The target is a Sel1 repeat family protein from an Acidobacteriota bacterium.

Target sequence: MRVGRTHLLFCALALLLISLSPARADLEAGKRAYDQGDYATALKELRPMAEQGDTQAQTLLGIMYNRGRGVPFDVGQAMKWYKAAADQGNAEAQCYLGAMYLKRDTAQGLKLLKLSAQQGDADAYLILGMAYMNLKEASQDVVQADMWLRLAAEQSVPLAATQRDKLESRMSRDQVAKAAALAAAWKPTAGAGSSAKKKD

Starting nanobody, numbered sequentially along the chain: DVQLVESGGGLVQPGGSLRLSCAASESRKSFLTMAWYRQGPGEQRELVAVIYGEDYTNYADSVKGRFTISRDNAKNMVYLLMSNLRPEDTAVYYCNRVNRPPWGQGTQVTVSS

A model of the two together, with the target as the first chain:
Amino acid sequence: MRVGRTHLLFCALALLLISLSPARADLEAGKRAYDQGDYATALKELRPMAEQGDTQAQTLLGIMYNRGRGVPFDVGQAMKWYKAAADQGNAEAQCYLGAMYLKRDTAQGLKLLKLSAQQGDADAYLILGMAYMNLKEASQDVVQADMWLRLAAEQSVPLAATQRDKLESRMSRDQVAKAAALAAAWKPTAGAGSSAKKKD
Amino acid sequence: DVQLVESGGGLVQPGGSLRLSCAASESRKSFLTMAWYRQGPGEQRELVAVIYGEDYTNYADSVKGRFTISRDNAKNMVYLLMSNLRPEDTAVYYCNRVNRPPWGQGTQVTVSS
């Protein structure tokens, strides 16, 4: 009768492993509801996930507040949720929060956008390029603007190519060459998820 | 797919004003950057104005000081206020998200002498 004890141990271990399964369906249900315009259901699924620290849920909840989707429009709440996700390294949230800081604290905005850009976010490249193009700074800012616009254009962002060509028509050959060299040397990480996800 | 719906065009006299509107159907994006483009008869589509972040803007030289781009996130609307219109502003006007087309049908602005 020794086989029964071994069988019970395997069954108990299997039941334990099943009970530890993550609740991933709630996040995907929230995303699907959002895509379908069912913002009441999206909020119901996403808010608990966001409160538990899920960065995708935090980012999408921030978008809901910034767009007035399922909740009243609220910039403060949007920035709060973007900050929670950005502090965990979420590139999309870093980009959104960075863009919102550009008029509130330009230095903080540029810092956040560069963190997103370090993860290869093409939206961050574009916004950095546009931001440096509009600043009233020396020739170094024009080189930065062109560098970021070149990187965005490489990611097939059509506005970036248009803005790059316009900007370069006003730049010296040396400035254009420097921007091109900076863009060519730019090597983002393979995404924060690729480098950092292995800590667990 | 996201749909972009332009409106507010029409026939106007030189020196007149129009306000164009753009309603966008939803995506998971925050609409961090939006732009207005125009295409005149026999011409290539050109960038007119960009809004990024909450209120940073950039304009084509030909429209600076006459056109104002703005956004209302609560209403999911982007606007182009056009003042002191000239015959060379005659075009079909399009709004777009800056990271990927598709293009809407646009709205015709005709400035006639």

All structures and outcomes below are model predictions, plausible but not checked by experiment.

Round 1 tried V98G in the binder's CDR3, and predicted affinity held steady. The valine had only grazed the target's V157, P158 and L159, and glycine still brushed the latter two, so there was probably little to lose. The starting design remained the current lead.

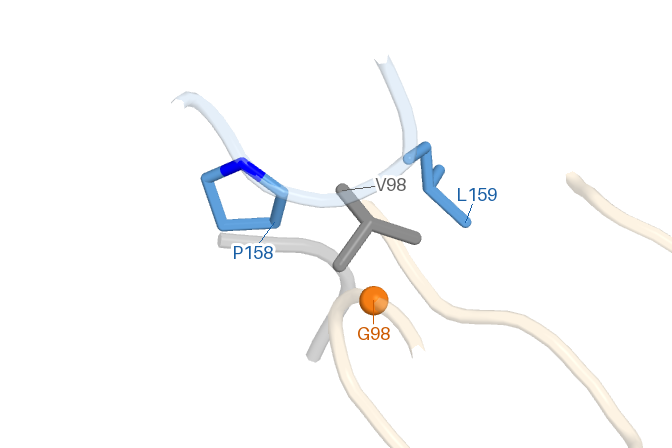
V98G near target P158 and L159, with the old binder laid onto the new pose (old side chain gray, new orange, target blue). In every panel, a dashed line is a polar contact in that particular model; the description keeps to bonds found in a majority of the models.

Round 2 combined S30L, Y52F, D55R and P101K, for a large predicted loss. The model could not place this variant reliably. The binder's S30 had hydrogen-bonded to target N66 and Y82, and its Y52 to N134 and the M130 backbone, using hydroxyls the replacements lacked. D55R also put a positive charge where aspartate had paired with target K103. Any of these could have contributed.

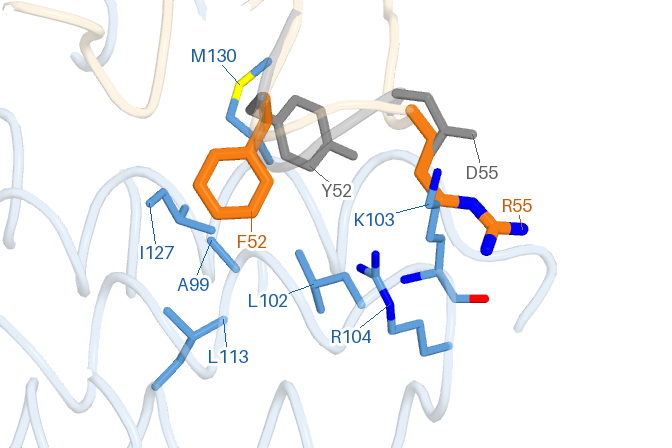
Y52F and D55R laid onto the earlier pose, near target L102, K103, R104 and M130.

With R28S, L32I, G53V and T57L in round 3, predicted affinity fell steeply, again without a dependable pose. In CDR1, R28 had lain against target K31 and Y34 and formed a salt bridge with D35, which serine could not replace. The other three positions had made little contact, though a branched side chain at 53 may have been hard to accommodate.

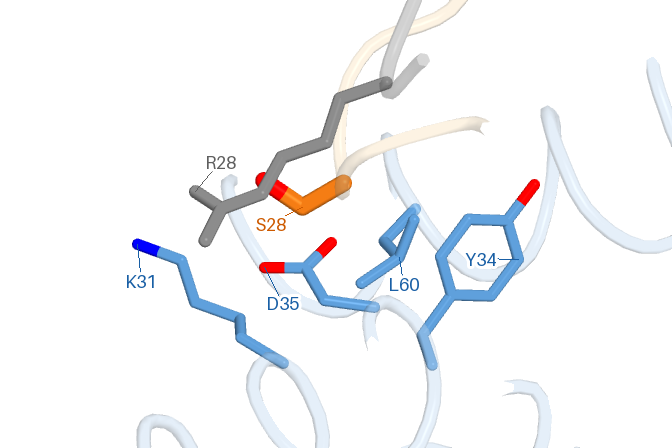
R28S beside target K31, Y34, D35 and L60.

Round 4 paired T33V with Y56F, and predicted affinity rose. In CDR1, valine kept threonine's contact with target L126 and added I127. In CDR2, phenylalanine gave up a hydrogen bond to the target's L102 backbone but stayed against L102 and K103 and reached L135. Both changes removed a hydroxyl beside nonpolar surface, which plausibly explains the gain. The pair went into the current lead.

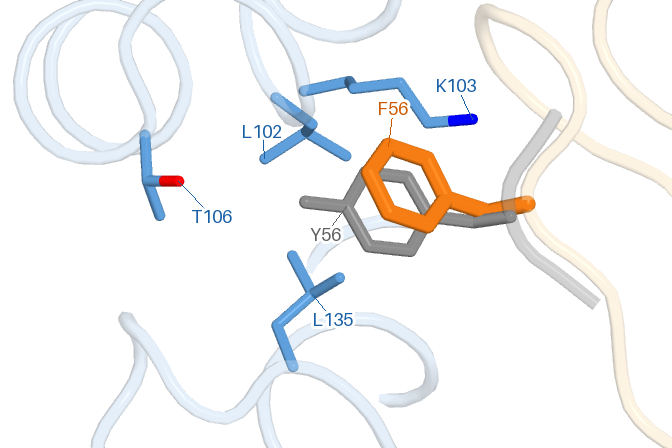
Y56F among target L102, K103, T106 and L135.

Round 5 brought K29R, S30P, N58V and V98A, and a predicted gain. K29 had been only loosely engaged in the current lead, whereas arginine, whose guanidinium can serve several carboxylates, formed salt bridges with target E92 and D123. P30 added target Y96 to serine's contact with I63, V58 settled against N134, and A98 nestled against L159 while retaining a backbone hydrogen bond to it. All four were carried forward, their individual shares unknown.

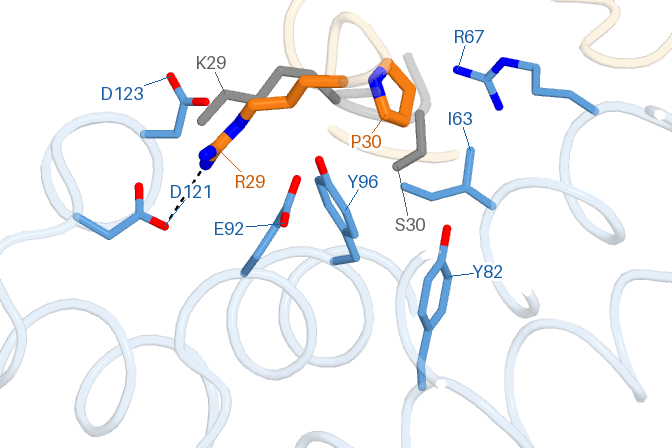
K29R and S30P near target I63, E92, Y96, D121 and D123.

In round 6, N99G alone raised predicted affinity. The CDR3 asparagine had skimmed target P158 and L159, and glycine merely skimmed P158, so local contacts did not explain the result. Glycine's flexibility may have let the binder seat differently: its R29 gained contact with target Y96 and its V50 with M130, although F56 lost some neighbours. This became the current lead.

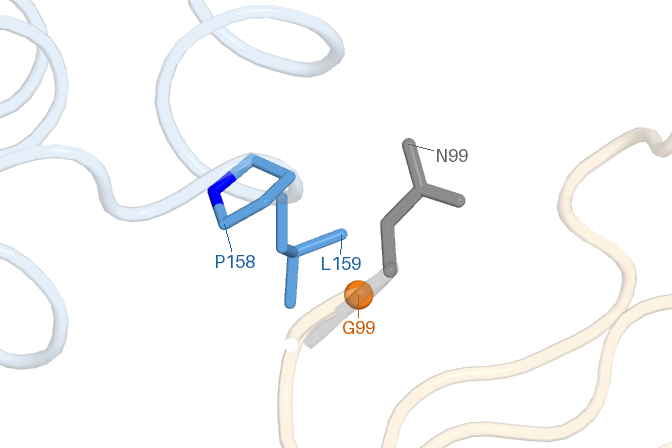
N99G next to target P158 and L159.

Y52D and D55G, in round 7, lowered predicted affinity. The binder's Y52 had rested on target M130 and hydrogen-bonded to its backbone, while aspartate made no lasting contact. G55 gave up the salt bridge to target K103. Either loss could have mattered, as could bringing a charge near nonpolar surface.

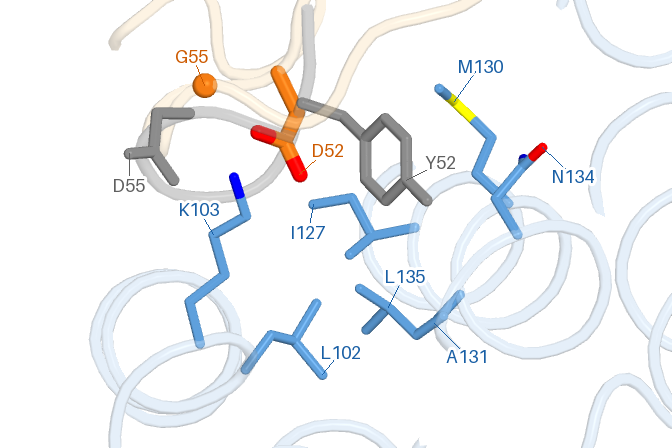
Y52D and D55G near target K103, I127, M130 and N134.

Round 8 tested R29Y with A98L and gave a predicted loss. Arginine had bridged to target E92, D121 and D123; in a shifted pose, tyrosine instead lay against Y34, D35, L60 and I63. The binder's E26 also lost its salt bridges to target R67 and R69. L98 kept the backbone bond to target L159, so the disrupted CDR1 charge pairs seemed the likelier cause.

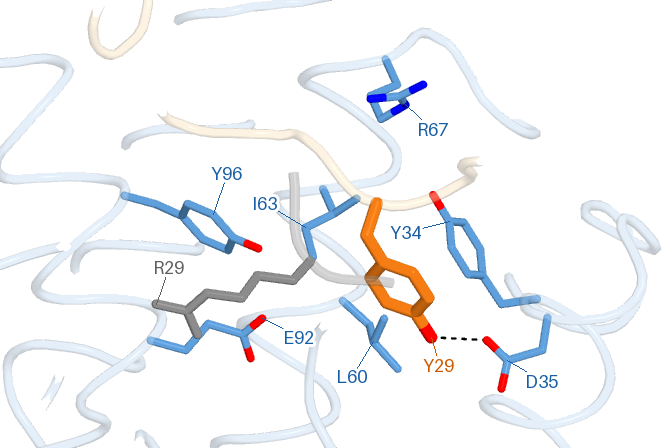
R29Y with target Y34, D35, L60, I63 and E92.

F31I and L32I left predicted affinity about level in round 9. In CDR1, F31 had hardly met target R67, and I31 hydrogen-bonded to it through the backbone. I32 kept leucine's contacts with target Y96 and I127 but not C95, apparently a fair substitute. The current lead stood.

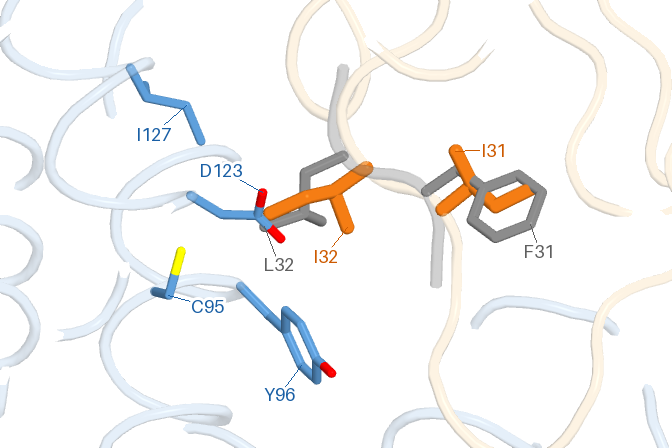
L32I and F31I, with target C95, Y96, D123 and I127.

Round 10 put F31I together with P101G, with no appreciable predicted change. Position 31 lost its faint touch on target R67, and CDR3 position 101 had no stable contact either way, suggesting that neither side chain carried the interface. The changes were not kept.

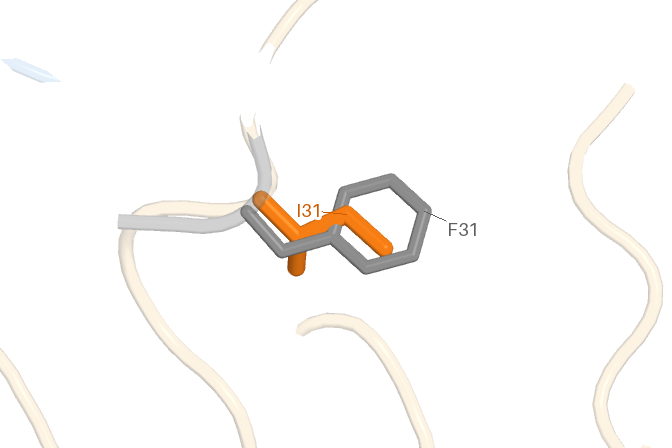
F31I, with no target residue close enough to be drawn.

Round 11 made G53L and F56T in CDR2, and predicted affinity dropped. Leucine made fuller contact with target A99 and L102 than glycine had, but threonine was too short to cover L102, K103 and L135 as the ring did. The added contact may not have repaid that loss, or leucine may itself have strained the loop.

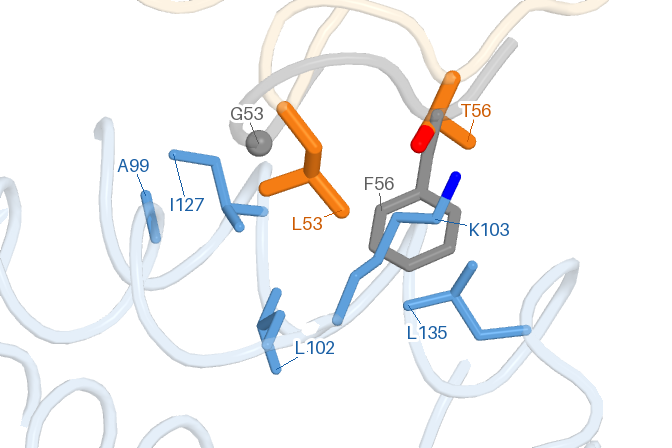
F56T and G53L beside target A99, L102, K103 and L135.

The single change L32D in round 12 produced a predicted loss. Leucine had sat against target C95, Y96 and I127. Aspartate lost those contacts and brought its negative charge close to target D123, while the binder's R29 lost its bridge to D121. This pointed to a site that prefers a hydrophobic side chain.

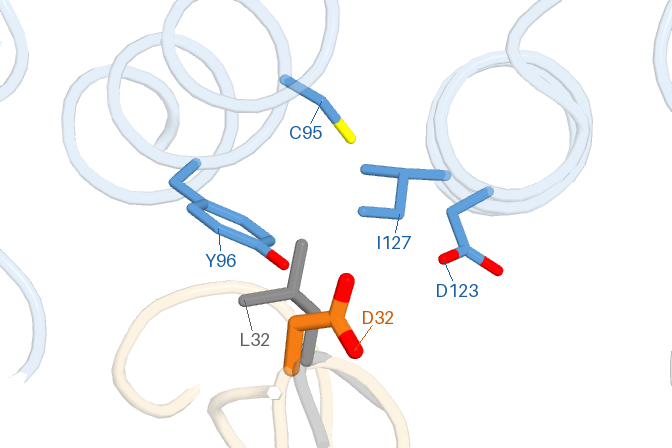
L32D near target C95, Y96, D123 and I127.

Round 13 tried L32I by itself, and predicted affinity was essentially unchanged. Isoleucine retained target C95, Y96 and I127 and added A99, so similar size and hydrophobicity seemed sufficient here. It also made L32I an unlikely sole cause of round 3's loss. The current lead kept leucine.

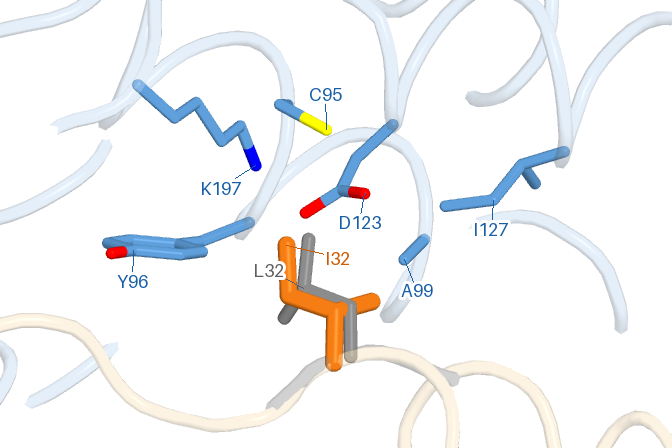
L32I among target C95, Y96, A99 and I127.

Round 14 introduced S27G, R28K, R29L and D55L, and predicted affinity declined. Position 27 was marginal before and after. In a shifted pose, K28 lost arginine's salt bridge to target D35 despite keeping the charge, and L29 could not pair with E92, D121 or D123. L55 still touched target K103, but without a salt bridge. Losing so many charge pairs probably accounted for the decline.

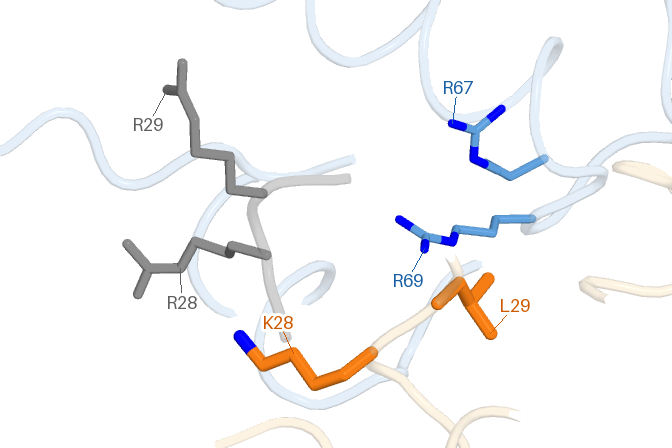
R28K and R29L near target R67 and R69, with the old binder laid onto the new pose.

S27F, R29I, P30M and E54W caused a large predicted loss in round 15. No trustworthy pose emerged, so the new contacts were unknown. The set removed R29's acidic pairings, E54's salt bridge to target R104 and P30's fit against target I63 and Y96, while adding bulk at a barely engaged position 27. No single culprit could be identified.

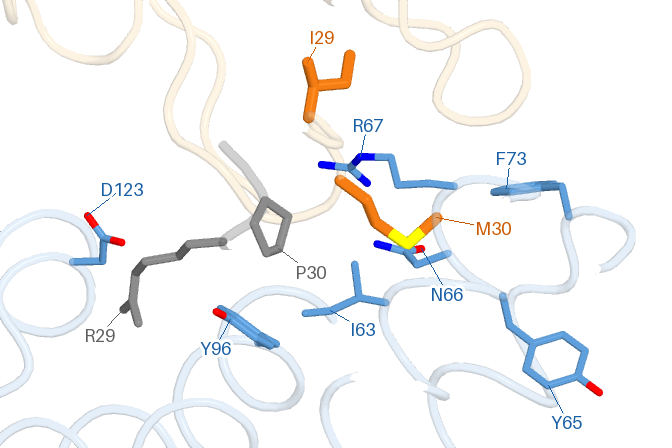
R29I and P30M laid onto the earlier pose, near target I63, R67, Y96 and D123.

Round 16 combined F31P, Y52A, V58N and R100Y, and predicted affinity stayed about the same. P31 made no steady contact, A52 traded tyrosine's hold on target M130 for I127, and N58 only brushed M130 and N134, where valine had sat snugly. In CDR3, Y100 met target P158, replacing arginine's salt bridge to D123 and contact with V157. The contacts did not readily explain the tie, but Y52 and R100 were evidently dispensable in this combination. The current lead was retained.

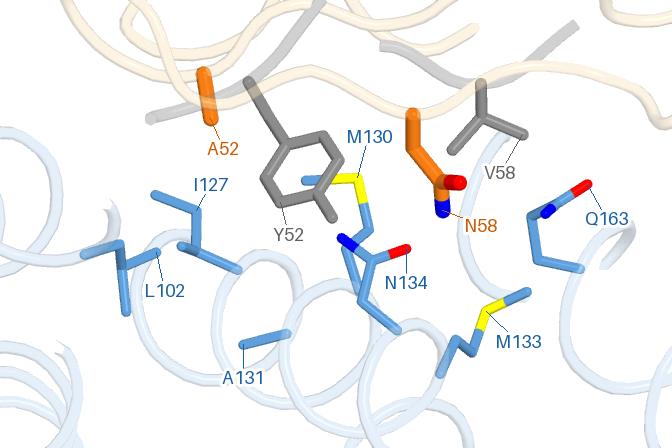
Y52A and V58N near target I127, M130, M133 and N134.

Round 17 tried P30N, L32F, Y52L and G99S, and predicted affinity fell. N30 kept target I63 and Y96 and added a hydrogen bond to R67, while F32 exchanged C95 for A99. L52 touched target I127 and M130 without tyrosine's hydrogen bond, and S99 pressed against P158. These contacts looked reasonable, but the pose moved and the binder's E26 lost its bridges to target R67 and R69, perhaps outweighing them.

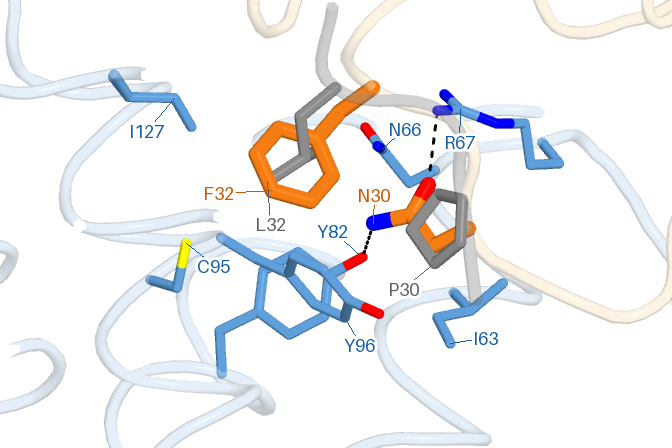
L32F and P30N among target I63, R67, C95, Y96 and I127.

The best design overall came from round 6, carrying K29R, S30P, T33V, Y56F, N58V, V98A and N99G. It had a confidently modelled interface and a large predicted gain over the start.

Final sequence: DVQLVESGGGLVQPGGSLRLSCAASESRRPFLVMAWYRQGPGEQRELVAVIYGEDFTVYADSVKGRFTISRDNAKNMVYLLMSNLRPEDTAVYYCNRAGRPPWGQGTQVTVSS

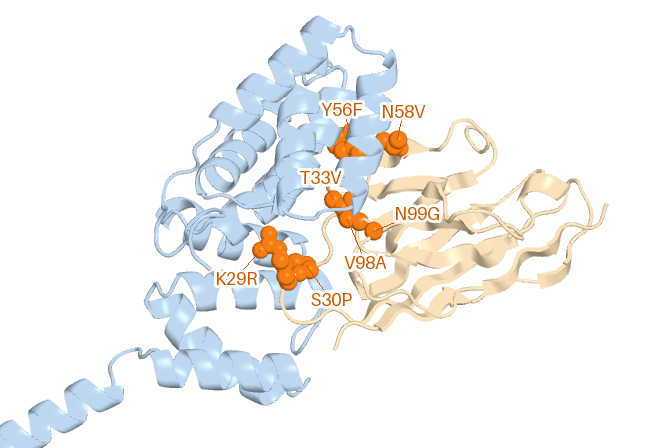
The whole final complex, with the target pale blue, the binder pale orange and the side chains that differ from the start as orange spheres.

For this target, the predictions favor hydrophobic contacts flanked by matched charges. The binder's hydrophobic positions were leucine or isoleucine at 32 against target Y96 and I127, valine at 33 against L126 and I127, proline at 30 against I63 and Y96, and phenylalanine at 56 against L102, K103 and L135. The charges were binder R29 facing target E92, D121 and D123, R28 facing D35, E26 facing R67 and R69, and E54 and D55 facing R104 and K103. In CDR3, small residues were favored beside target P158 and L159, especially glycine at 99, while binder positions 31 and 101 looked permissive.

The clearest thing to avoid is an acidic residue at binder position 32. Every variant that replaced R28, R29 or D55, enlarged G53 or shrank F56 also lost predicted affinity, but those changes always came with others, so they are weaker warnings.